How can a small helical protein grip a surface that mixes greasy side chains with charges and exposed backbone? It has to cover the nonpolar parts without leaving polar groups stripped of water and unpaired. That is the problem posed by this site on MazF, the toxin of a toxin-antitoxin system from Lactobacillales. All structures and binding outcomes here come from computer prediction; none has been tested experimentally.

Target sequence: MIEQGQIYMIDLEPSKGTETKKLRPYLIVSNNSYQKVFNTVIIAPISSSRKYLEPRFSSLPFFVEVPLNSKVTGTILLQHLRSIDPSIRIKSEPLLKLDKNLIEQIKETIIHEF

Starting binder, a 93-residue minibinder: SDDDADDPNDPPEVKKAKRKLRKIKKKVKAKAKKAYYGGLPPKEIRKLAREARELVKEAIRVMKSVPPKLHEILERMFAKIFLLYEVILEAAQ

Predicted starting complex, target first:
């Protein structure tokens, strides 16, 4: 079951044949209400680029670092939202789910910055 | 975010849709702030949720009024509206 705050490895550009897939980590931002209406989920990418650690990004609420003790390293990019069909794009179990406090932080960004 | 901003190169139907979605987003955002921070009785939060649902229905009609090939331009604005609506729904439960 796909839930808000879960992180999945997702390939947004599936290839034909035996070509190597390009899986990248994404956060599930939406809850069940969106999925019920559209059969899709809203996702945000997680980038391992070190540029997002610089103060010009890290001081902004749109750039949320995944906690250091997680299985996934990187920065959640809340400005780069996508809608996807999870039945097509999500073929694995979640890597982890963000803790409650971080999910609430993201909701506050939605309320104040969106 | 600047993805809400007018782009003079947008087709006329996109410019019109962006204006409508921006107005809808402002209304849903105001309701989300009240629902999340306002300390309101559950009955008032459920009223905000019903009002926000009607605004989301309006946003869906705006999306449908634009040719599907142009939906990618508007997709992020719509996603923001729905995420704000979800804040209200969670507060109402």
């Amino acid at each position: 079951m796909i839930e808000q705050g879960q992180i999945y490895m997702i390939d947004l550009e599936p290839s034909k044949g035996t070509e190597t897939k390009k899986l990248r980590p994404y956060l599930i931002v939406s809850n069940n209400s969106y999925q019920k209406v559209f059969n899709t989920v809203i996702i945000a990418p997680i980038s391992s680029s070190r540029k997002y650690l610089e103060p010009r990004f890290s001081s902004l609420p749109f750039f949320v670092e995944v906690p250091l003790n997680s299985k996934v390293t990187g920065t959640i990019l809340l400005q780069h939202l996508r809608s996807i069909d999870p039945s097509i794009r999500i073929k694995s179990e979640p890597l982890l789910k963000l803790d409650k406090n971080l999910i609430e932080q993201i909701k506050e960004t939605i309320i104040h910055e969106f | 975010s600047d993805d809400d901003a007018d782009d003079p190169n947008d087709p006329p139907e996109v410019k019109k849709a962006k204006r409508k979605l921006r107005k809808i987003k402002k209304k849903v955002k105001a309701k989300a702030k009240k629902a999340y921070y306002g300390g309101l009785p559950p009955k008032e939060i459920r009223k905000l949720a019903r009002e926000a649902r009607e605004l989301v229905k309006e946003a869906i009609r705006v999306m449908k009024s634009v040719p599907p090939k142009l939906h990618e331009i508007l997709e992020r604005m719509f996603a923001k509206i729905f995420l704000l609506y979800e804040v209200i729904l969670e507060a109402a439960q």

The binder faces the target mainly with helices 1 and 3. Each mutant is made from, and compared with, the baseline: the best design so far, initially the starting binder.

## Mutant 1

What happens when helix 1 receives Tyr36Phe and Tyr37Lys?

Result: The pair is predicted to diminish binding. Phe36 still lies against target Glu108 and Ile111 but lacks the hydroxyl that hydrogen-bonded to Glu104. Lys37 finds no lasting partner, whereas the tyrosine covered target Ile111 and His112 and hydrogen-bonded to the histidine. Either loss could be responsible.

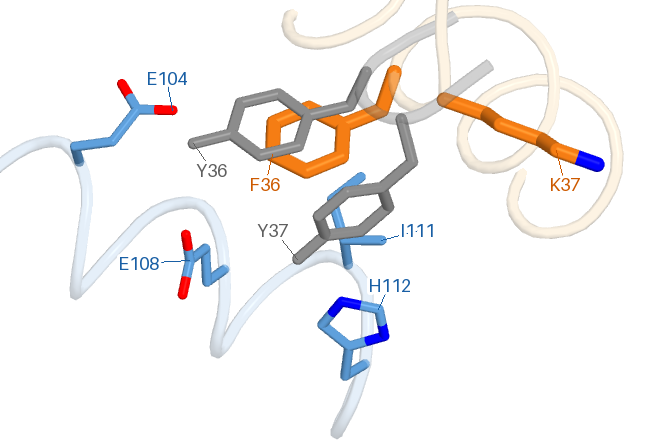
Tyr36Phe and Tyr37Lys beside target Glu104, Glu108, Ile111 and His112, with old side chains gray, new ones orange and target residues blue. Here and below, any dashes link polar atoms that lie close in one sampled model; the text counts only contacts that most of the models share.

## Mutant 2

How do Leu84Trp and Leu89Tyr, both in helix 3, fare?

Result: They are predicted to be strongly deleterious, and no reliable bound arrangement emerges. In the baseline, Leu84 rests on target Ile110, while Leu89 only grazes target Ser33. Tryptophan may be too bulky for position 84, though the tyrosine could contribute.

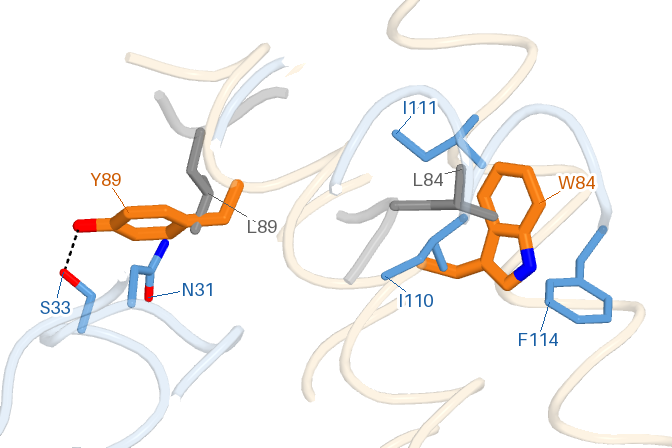
Leu84Trp and Leu89Tyr near target Ser33, Ile110 and Phe114.

## Mutant 3

What do Ala79Phe and Phe82Tyr do in helix 3?

Result: They are predicted to destabilize the complex severely, leaving its geometry uncertain. Ala79 originally touches target Ile42, and Phe82 sits among target Ser33, Tyr34, Val37 and Phe38. A rigid ring replacing a methyl group is the larger change and the likelier source of crowding.

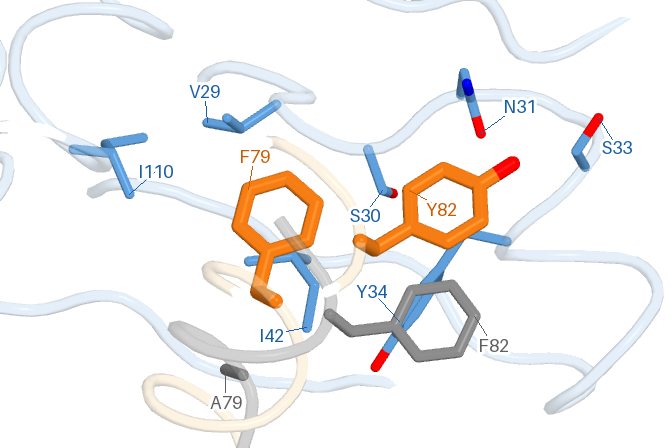
Ala79Phe and Phe82Tyr near target Ser33, Tyr34 and Ile42.

## Mutant 4

What follows from Glu86Tyr and Val87Lys, further along helix 3?

Result: Predicted binding falls sharply, with no trustworthy placement of the binder. Glu86 normally hydrogen-bonds to the backbone of target Asn31 and Tyr34, and Val87 contacts target Ile111. The mutations remove a carboxylate suited to backbone NH groups and put a charge at a nonpolar contact; both could be costly.

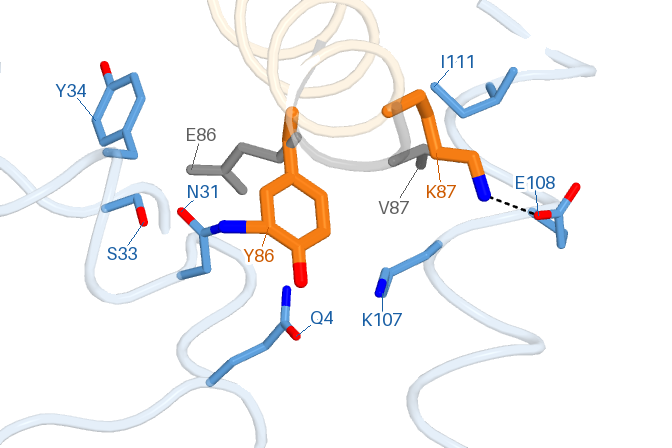
Glu86Tyr and Val87Lys near target Asn31, Tyr34 and Ile111.

## Mutant 5

What if Lys33Arg in helix 1 accompanies Glu86Lys?

Result: The mutant is predicted to be highly deleterious and cannot be docked with confidence. Position 33, originally against target Ile111, stays long and positive. Position 86 reverses charge, and lysine cannot accept hydrogen bonds from the target backbone, making it the more plausible cause.

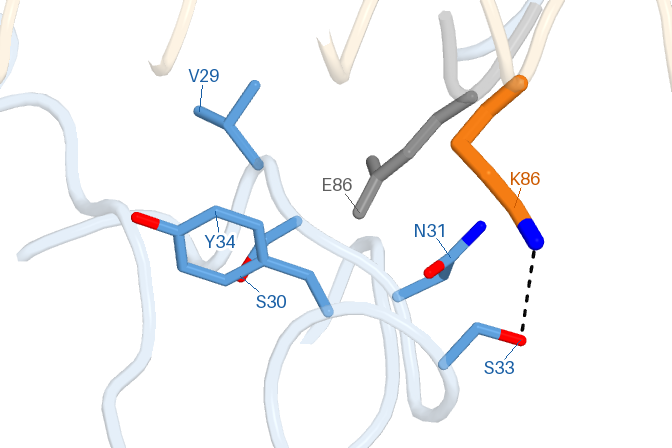
Glu86Lys beside target Ser30, Asn31 and Tyr34.

## Mutant 6

How does the binder respond to Lys33Glu and Leu84Glu?

Result: These mutations are predicted to diminish binding greatly, and the binding mode is unresolved. The original side chains lie on target Ile111 and Ile110, respectively. Isoleucines offer a carboxylate nothing in exchange for lost water, which may explain the decline.

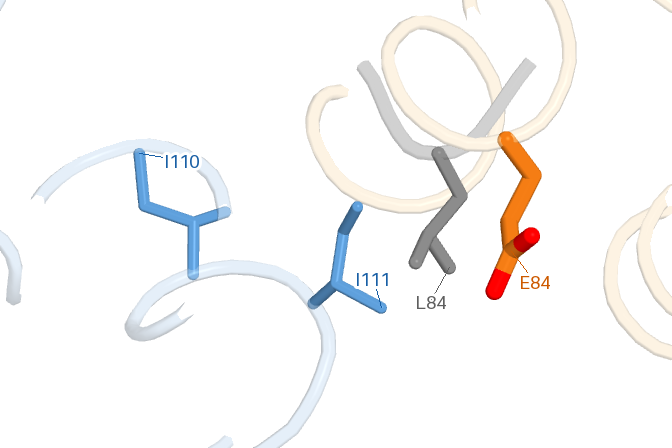
Leu84Glu beside target Ile110 and Ile111.

## Mutant 7

What comes of Leu84Ile and Glu90Asp in helix 3?

Result: The combination is predicted to boost binding and becomes the baseline. Ile84 keeps target Ile110 and adds Phe114. The shorter Asp90 preserves both the hydrogen bond to target Asn31 and the salt bridge to Lys107. Nearby, binder Val87 gains target Lys107 and Ile110, although helix 1 sheds some packing. A closer fit of helix 3 is plausible, but neither mutation can take sole credit.

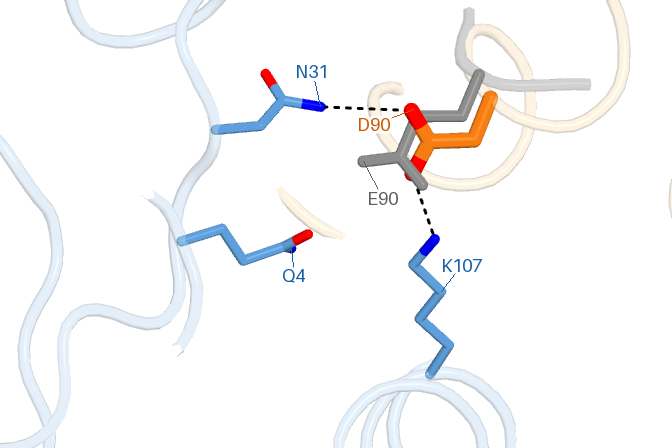
Glu90Asp beside target Asn31 and Lys107.

## Mutant 8

What is the effect of Arg76Gln and Leu83Met in helix 3?

Result: They are predicted to destabilize the complex markedly. Gln76 retains the hydrogen bond to the backbone of target Leu81 and packs there, but leaves His80. Met83 keeps leucine's neighbours, including target Val29, Ile42 and Ile110, except for Leu81. These modest shifts do not readily explain so large a drop.

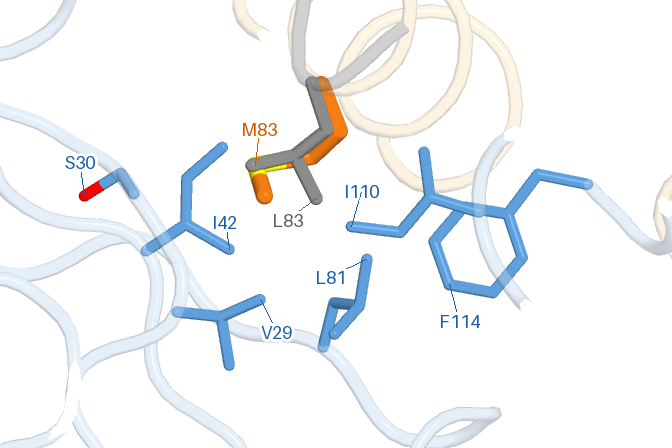
Leu83Met among target Val29, Ile42, Leu81 and Ile110.

## Mutant 9

How do Lys25Gln in helix 1 and Asp90Asn in helix 3 perform?

Result: They are predicted to be severely deleterious, yielding no dependable complex. Lys25 had packed against target Phe114 and hydrogen-bonded to its backbone, while Asp90 paired with target Lys107. Neutral amides cannot form salt bridges, and these changes may loosen both helices at once.

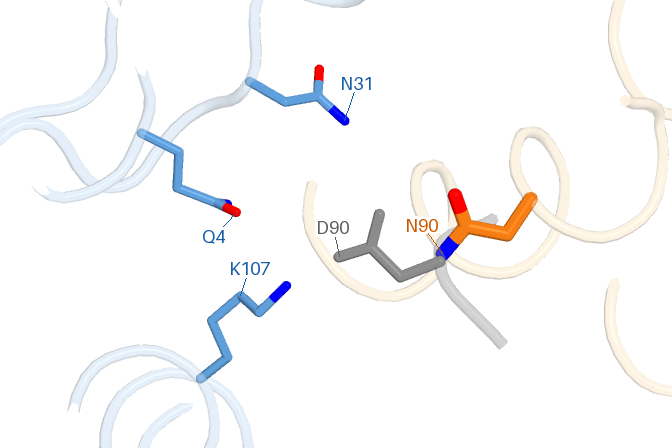
Asp90Asn near target Asn31 and Lys107.

## Mutant 10

What do His71Arg and Ala79Leu bring to helix 3?

Result: The pair is predicted to stabilize the complex, and both mutations enter the baseline. Where alanine reached only target Ile42, Leu79 also meets Tyr34, Leu81, Arg82 and Ser83. Binder position 71 has no persistent target contact before or after. Leucine filling spare room is the natural inference, although it is not tested alone.

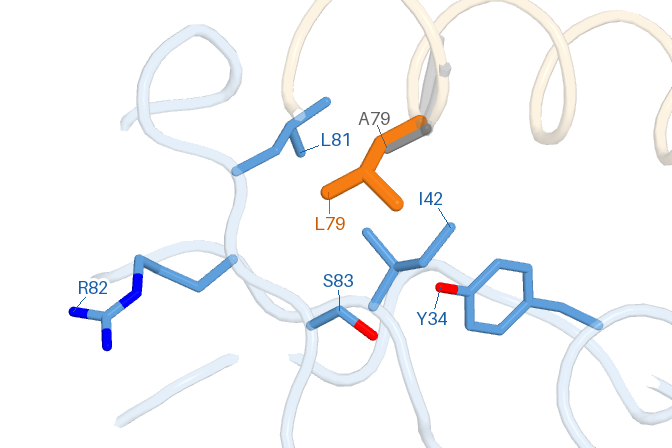
Ala79Leu among target Tyr34, Ile42, Leu81, Arg82 and Ser83.

## Mutant 11

What happens with Lys29Arg in helix 1 and Leu83Trp?

Result: The mutant is predicted to diminish binding steeply. Arg29 stays on target Phe114 and adds a hydrogen bond to the Ile111 backbone. Trp83 bonds to the backbone of target Val29 and reaches Ile106 and Phe114, but gives up Ser30 and Ile42. Binder Arg76 also loses its backbone bond to target Leu81. The large ring may disturb the seating of helix 3.

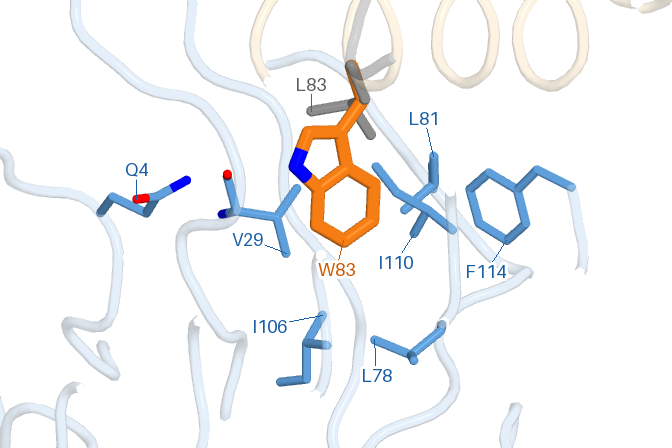
Leu83Trp among target Val29, Leu81, Ile106, Ile110 and Phe114.

## Mutant 12

And if Lys29Arg is paired with Glu86Gln?

Result: This is predicted to be deleterious. Arg29 now leans on target Ile111 and hydrogen-bonds to the Phe114 backbone. Gln86 keeps the backbone bond to target Asn31 but exchanges the one to Tyr34 for Val29. An amide may be a poorer partner here than a carboxylate, though the arginine could share the blame.

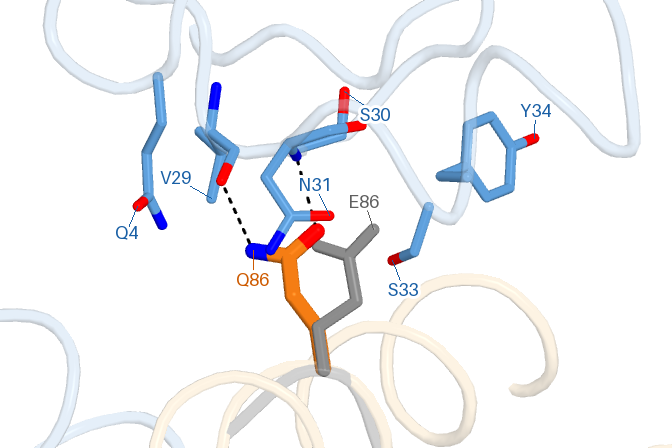
Glu86Gln beside target Val29, Asn31 and Tyr34.

## Mutant 13

What do Lys33Arg and the helix 2 mutation Ile60Phe change?

Result: They are predicted to be neutral, so the baseline stands. Arg33 adds a hydrogen bond to the backbone of target Ile111 and contact with His112. Phe60 settles on target Phe38, which isoleucine only brushed. The extra contacts bring no evident gain, but tolerance of Arg33 further implicates Glu86Lys in mutant 5.

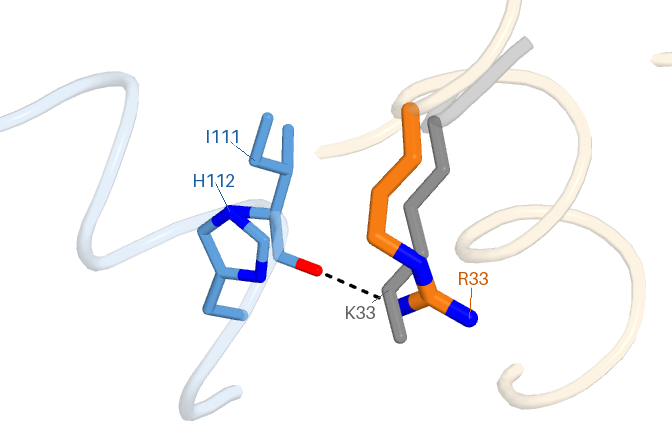
Lys33Arg beside target Ile111 and His112.

## Mutant 14

How does helix 3 fare with Phe82Trp and Glu86Trp?

Result: The mutations are predicted to destabilize the complex. Trp82 holds target Tyr34 and Phe38 but loses Ser33. Trp86 lies against target Gln4, Asn31, Lys107 and Ile110, without glutamate's backbone bonds. Binder Asp90 loses its bond to target Asn31 and nears the like-charged Glu104. New packing apparently cannot repay the lost polar pairing.

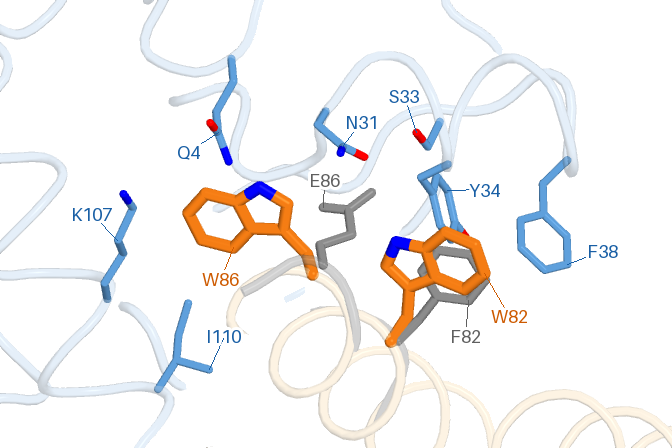
Phe82Trp and Glu86Trp near target Asn31, Tyr34, Phe38 and Lys107.

## Mutant 15

What about Ala32Arg in helix 1 with Leu89Ile in helix 3?

Result: A large loss of binding is predicted. Both original residues only skim the target. Arg32 forms a salt bridge with target Glu108, and Ile89 makes no stable contact. The binder shifts, pulling Lys25 and Lys29 off target Phe114 and Lys33 off Ile111. Accommodating arginine may cost more than its bridge returns.

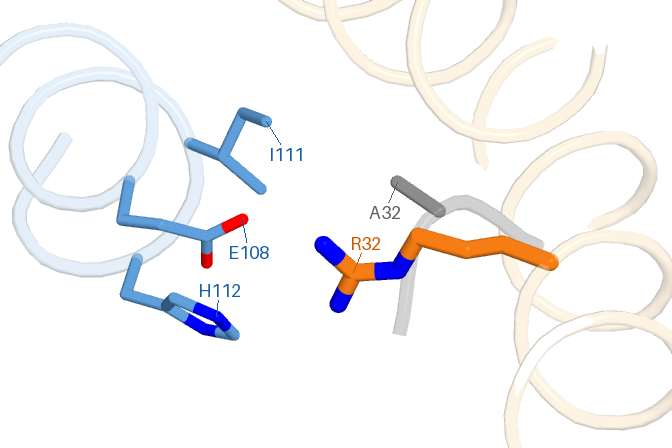
Ala32Arg near target Glu108, Ile111 and His112.

## Mutant 16

What is the outcome of Leu79Gln and Glu86Ala?

Result: They are predicted to be strongly deleterious. Of leucine's partners, polar Gln79 keeps only target Ile42. Ala86 touches target Tyr34 and bonds to Asn31 through its own backbone, but has no carboxylate to offer. Nonpolar packing and polar pairing probably suffer together.

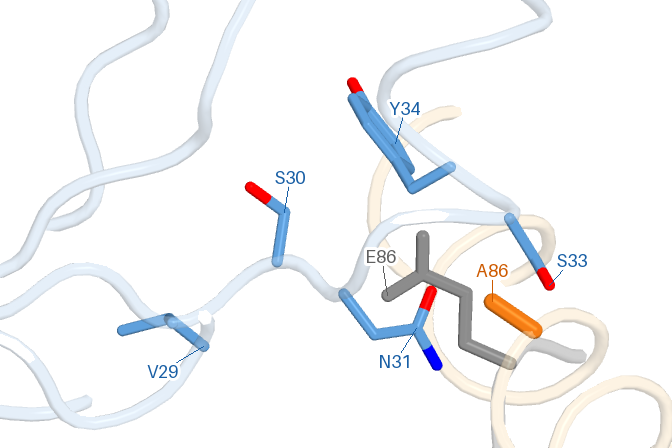
Glu86Ala beside target Asn31, Ser33 and Tyr34.

## Mutant 17

How do Leu79Ile and Phe82Tyr compare with the baseline?

Result: Predicted binding is essentially unchanged, and neither mutation is kept. Ile79 retains target Ile42, Leu81 and Arg82 but loses Tyr34 and Ser83. Tyr82 preserves the ring's packing and adds a hydrogen bond to target Ser33. These effects may offset each other, and they point toward Ala79Phe as the problem in mutant 3.

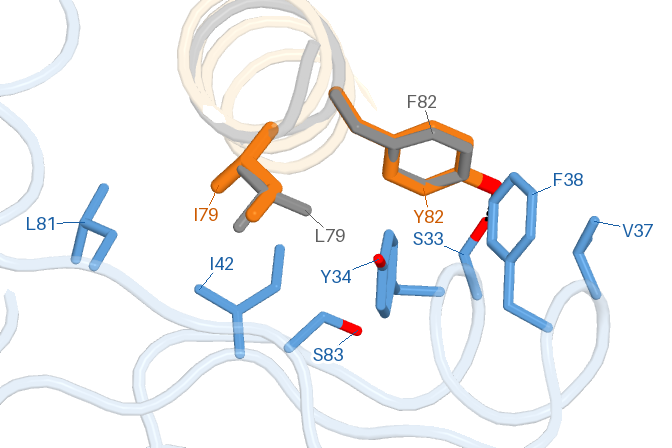
Leu79Ile and Phe82Tyr near target Ser33, Tyr34, Phe38 and Ile42.

## Mutant 18

What if those positions receive Leu79Met and Phe82Met?

Result: The pair is predicted to diminish binding. Met79 keeps leucine's contacts apart from target Tyr34. Met82 touches only that tyrosine, abandoning target Ser33 and Phe38. A flexible chain seems a poor substitute for a flat ring against this aromatic patch.

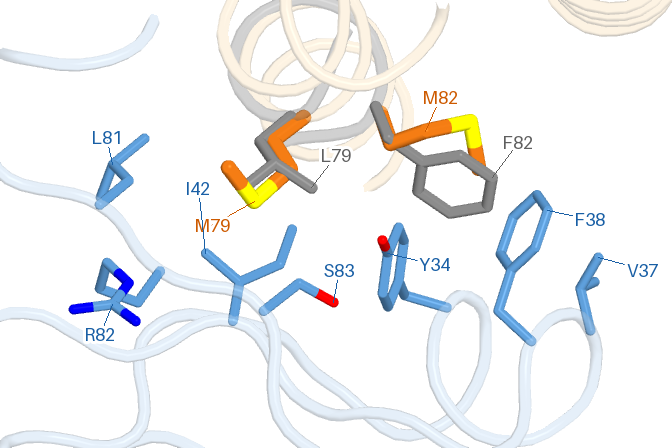
Leu79Met and Phe82Met near target Tyr34, Phe38 and Ile42.

## Mutant 19

What does Lys25Met do alongside Asp90Asn?

Result: The mutant is predicted to destabilize the complex substantially. Met25 leaves target Phe114, and Asn90 holds neither target Asn31 nor Lys107. The binder moves, and its Tyr36 loses the bond to target Glu104. As in mutant 9, two charges disappear together, so their roles cannot be separated.

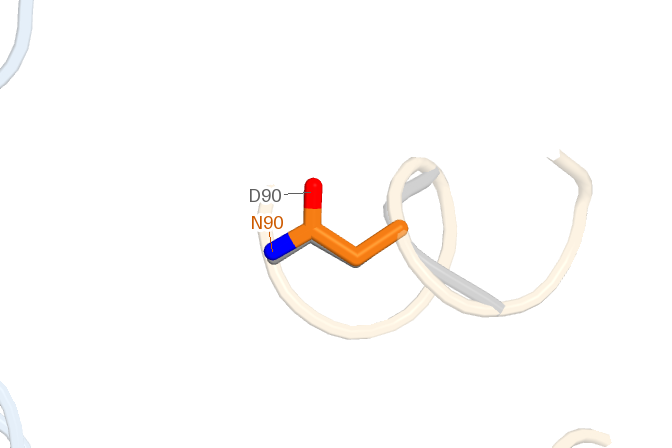
Asp90Asn, with the old binder superposed on the new pose and no target residue close enough to draw.

## What the target asks of a binder

The best design is mutant 10, carrying His71Arg, Ala79Leu, Leu84Ile and Glu90Asp. It is predicted to bind far better than the starting binder, with a confidently modelled interface.

Final sequence: SDDDADDPNDPPEVKKAKRKLRKIKKKVKAKAKKAYYGGLPPKEIRKLAREARELVKEAIRVMKSVPPKLREILERMFLKIFLIYEVILDAAQ

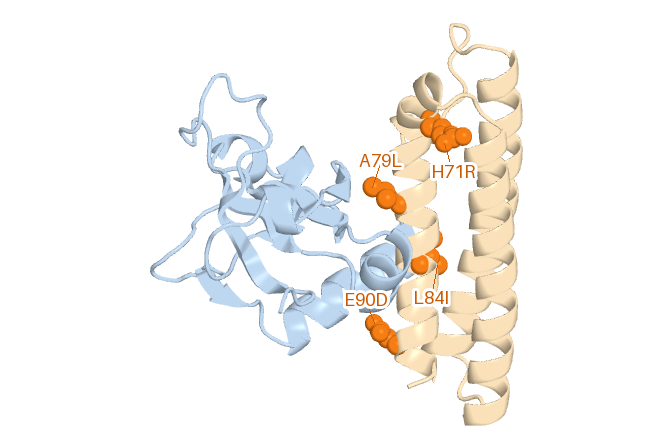
The final complex, with the target pale blue, the binder pale orange and side chains that differ from the start as orange spheres.

The predictions favor medium-sized, branched nonpolar side chains along binder helix 3: Leu79 and Leu83 around target Ile42 and Leu81, with Ile84 and Val87 against target Ile110. Binder position 82 appears to need phenylalanine or tyrosine beside target Tyr34 and Phe38.

They also favor well-placed polar groups. Binder Glu86 pairs with the backbone of target Asn31 and Tyr34, and every mutant replacing it ranks lower. Binder Asp90 engages target Asn31 and Lys107, and Arg76 bonds to the target Leu81 backbone. On helix 1, Tyr36 and Tyr37 combine packing with hydrogen bonds to target Glu104 and His112, while Lys25, Lys29 and Lys33 cover target Phe114 and Ile111.

Since all mutations come in pairs, these preferences remain inferences. The predictions argue against large rings at binder positions 79, 83 and 84, charges at 84 and 87, loss of the acids at 86 and 90, and any new contact that displaces the helices from their existing ones.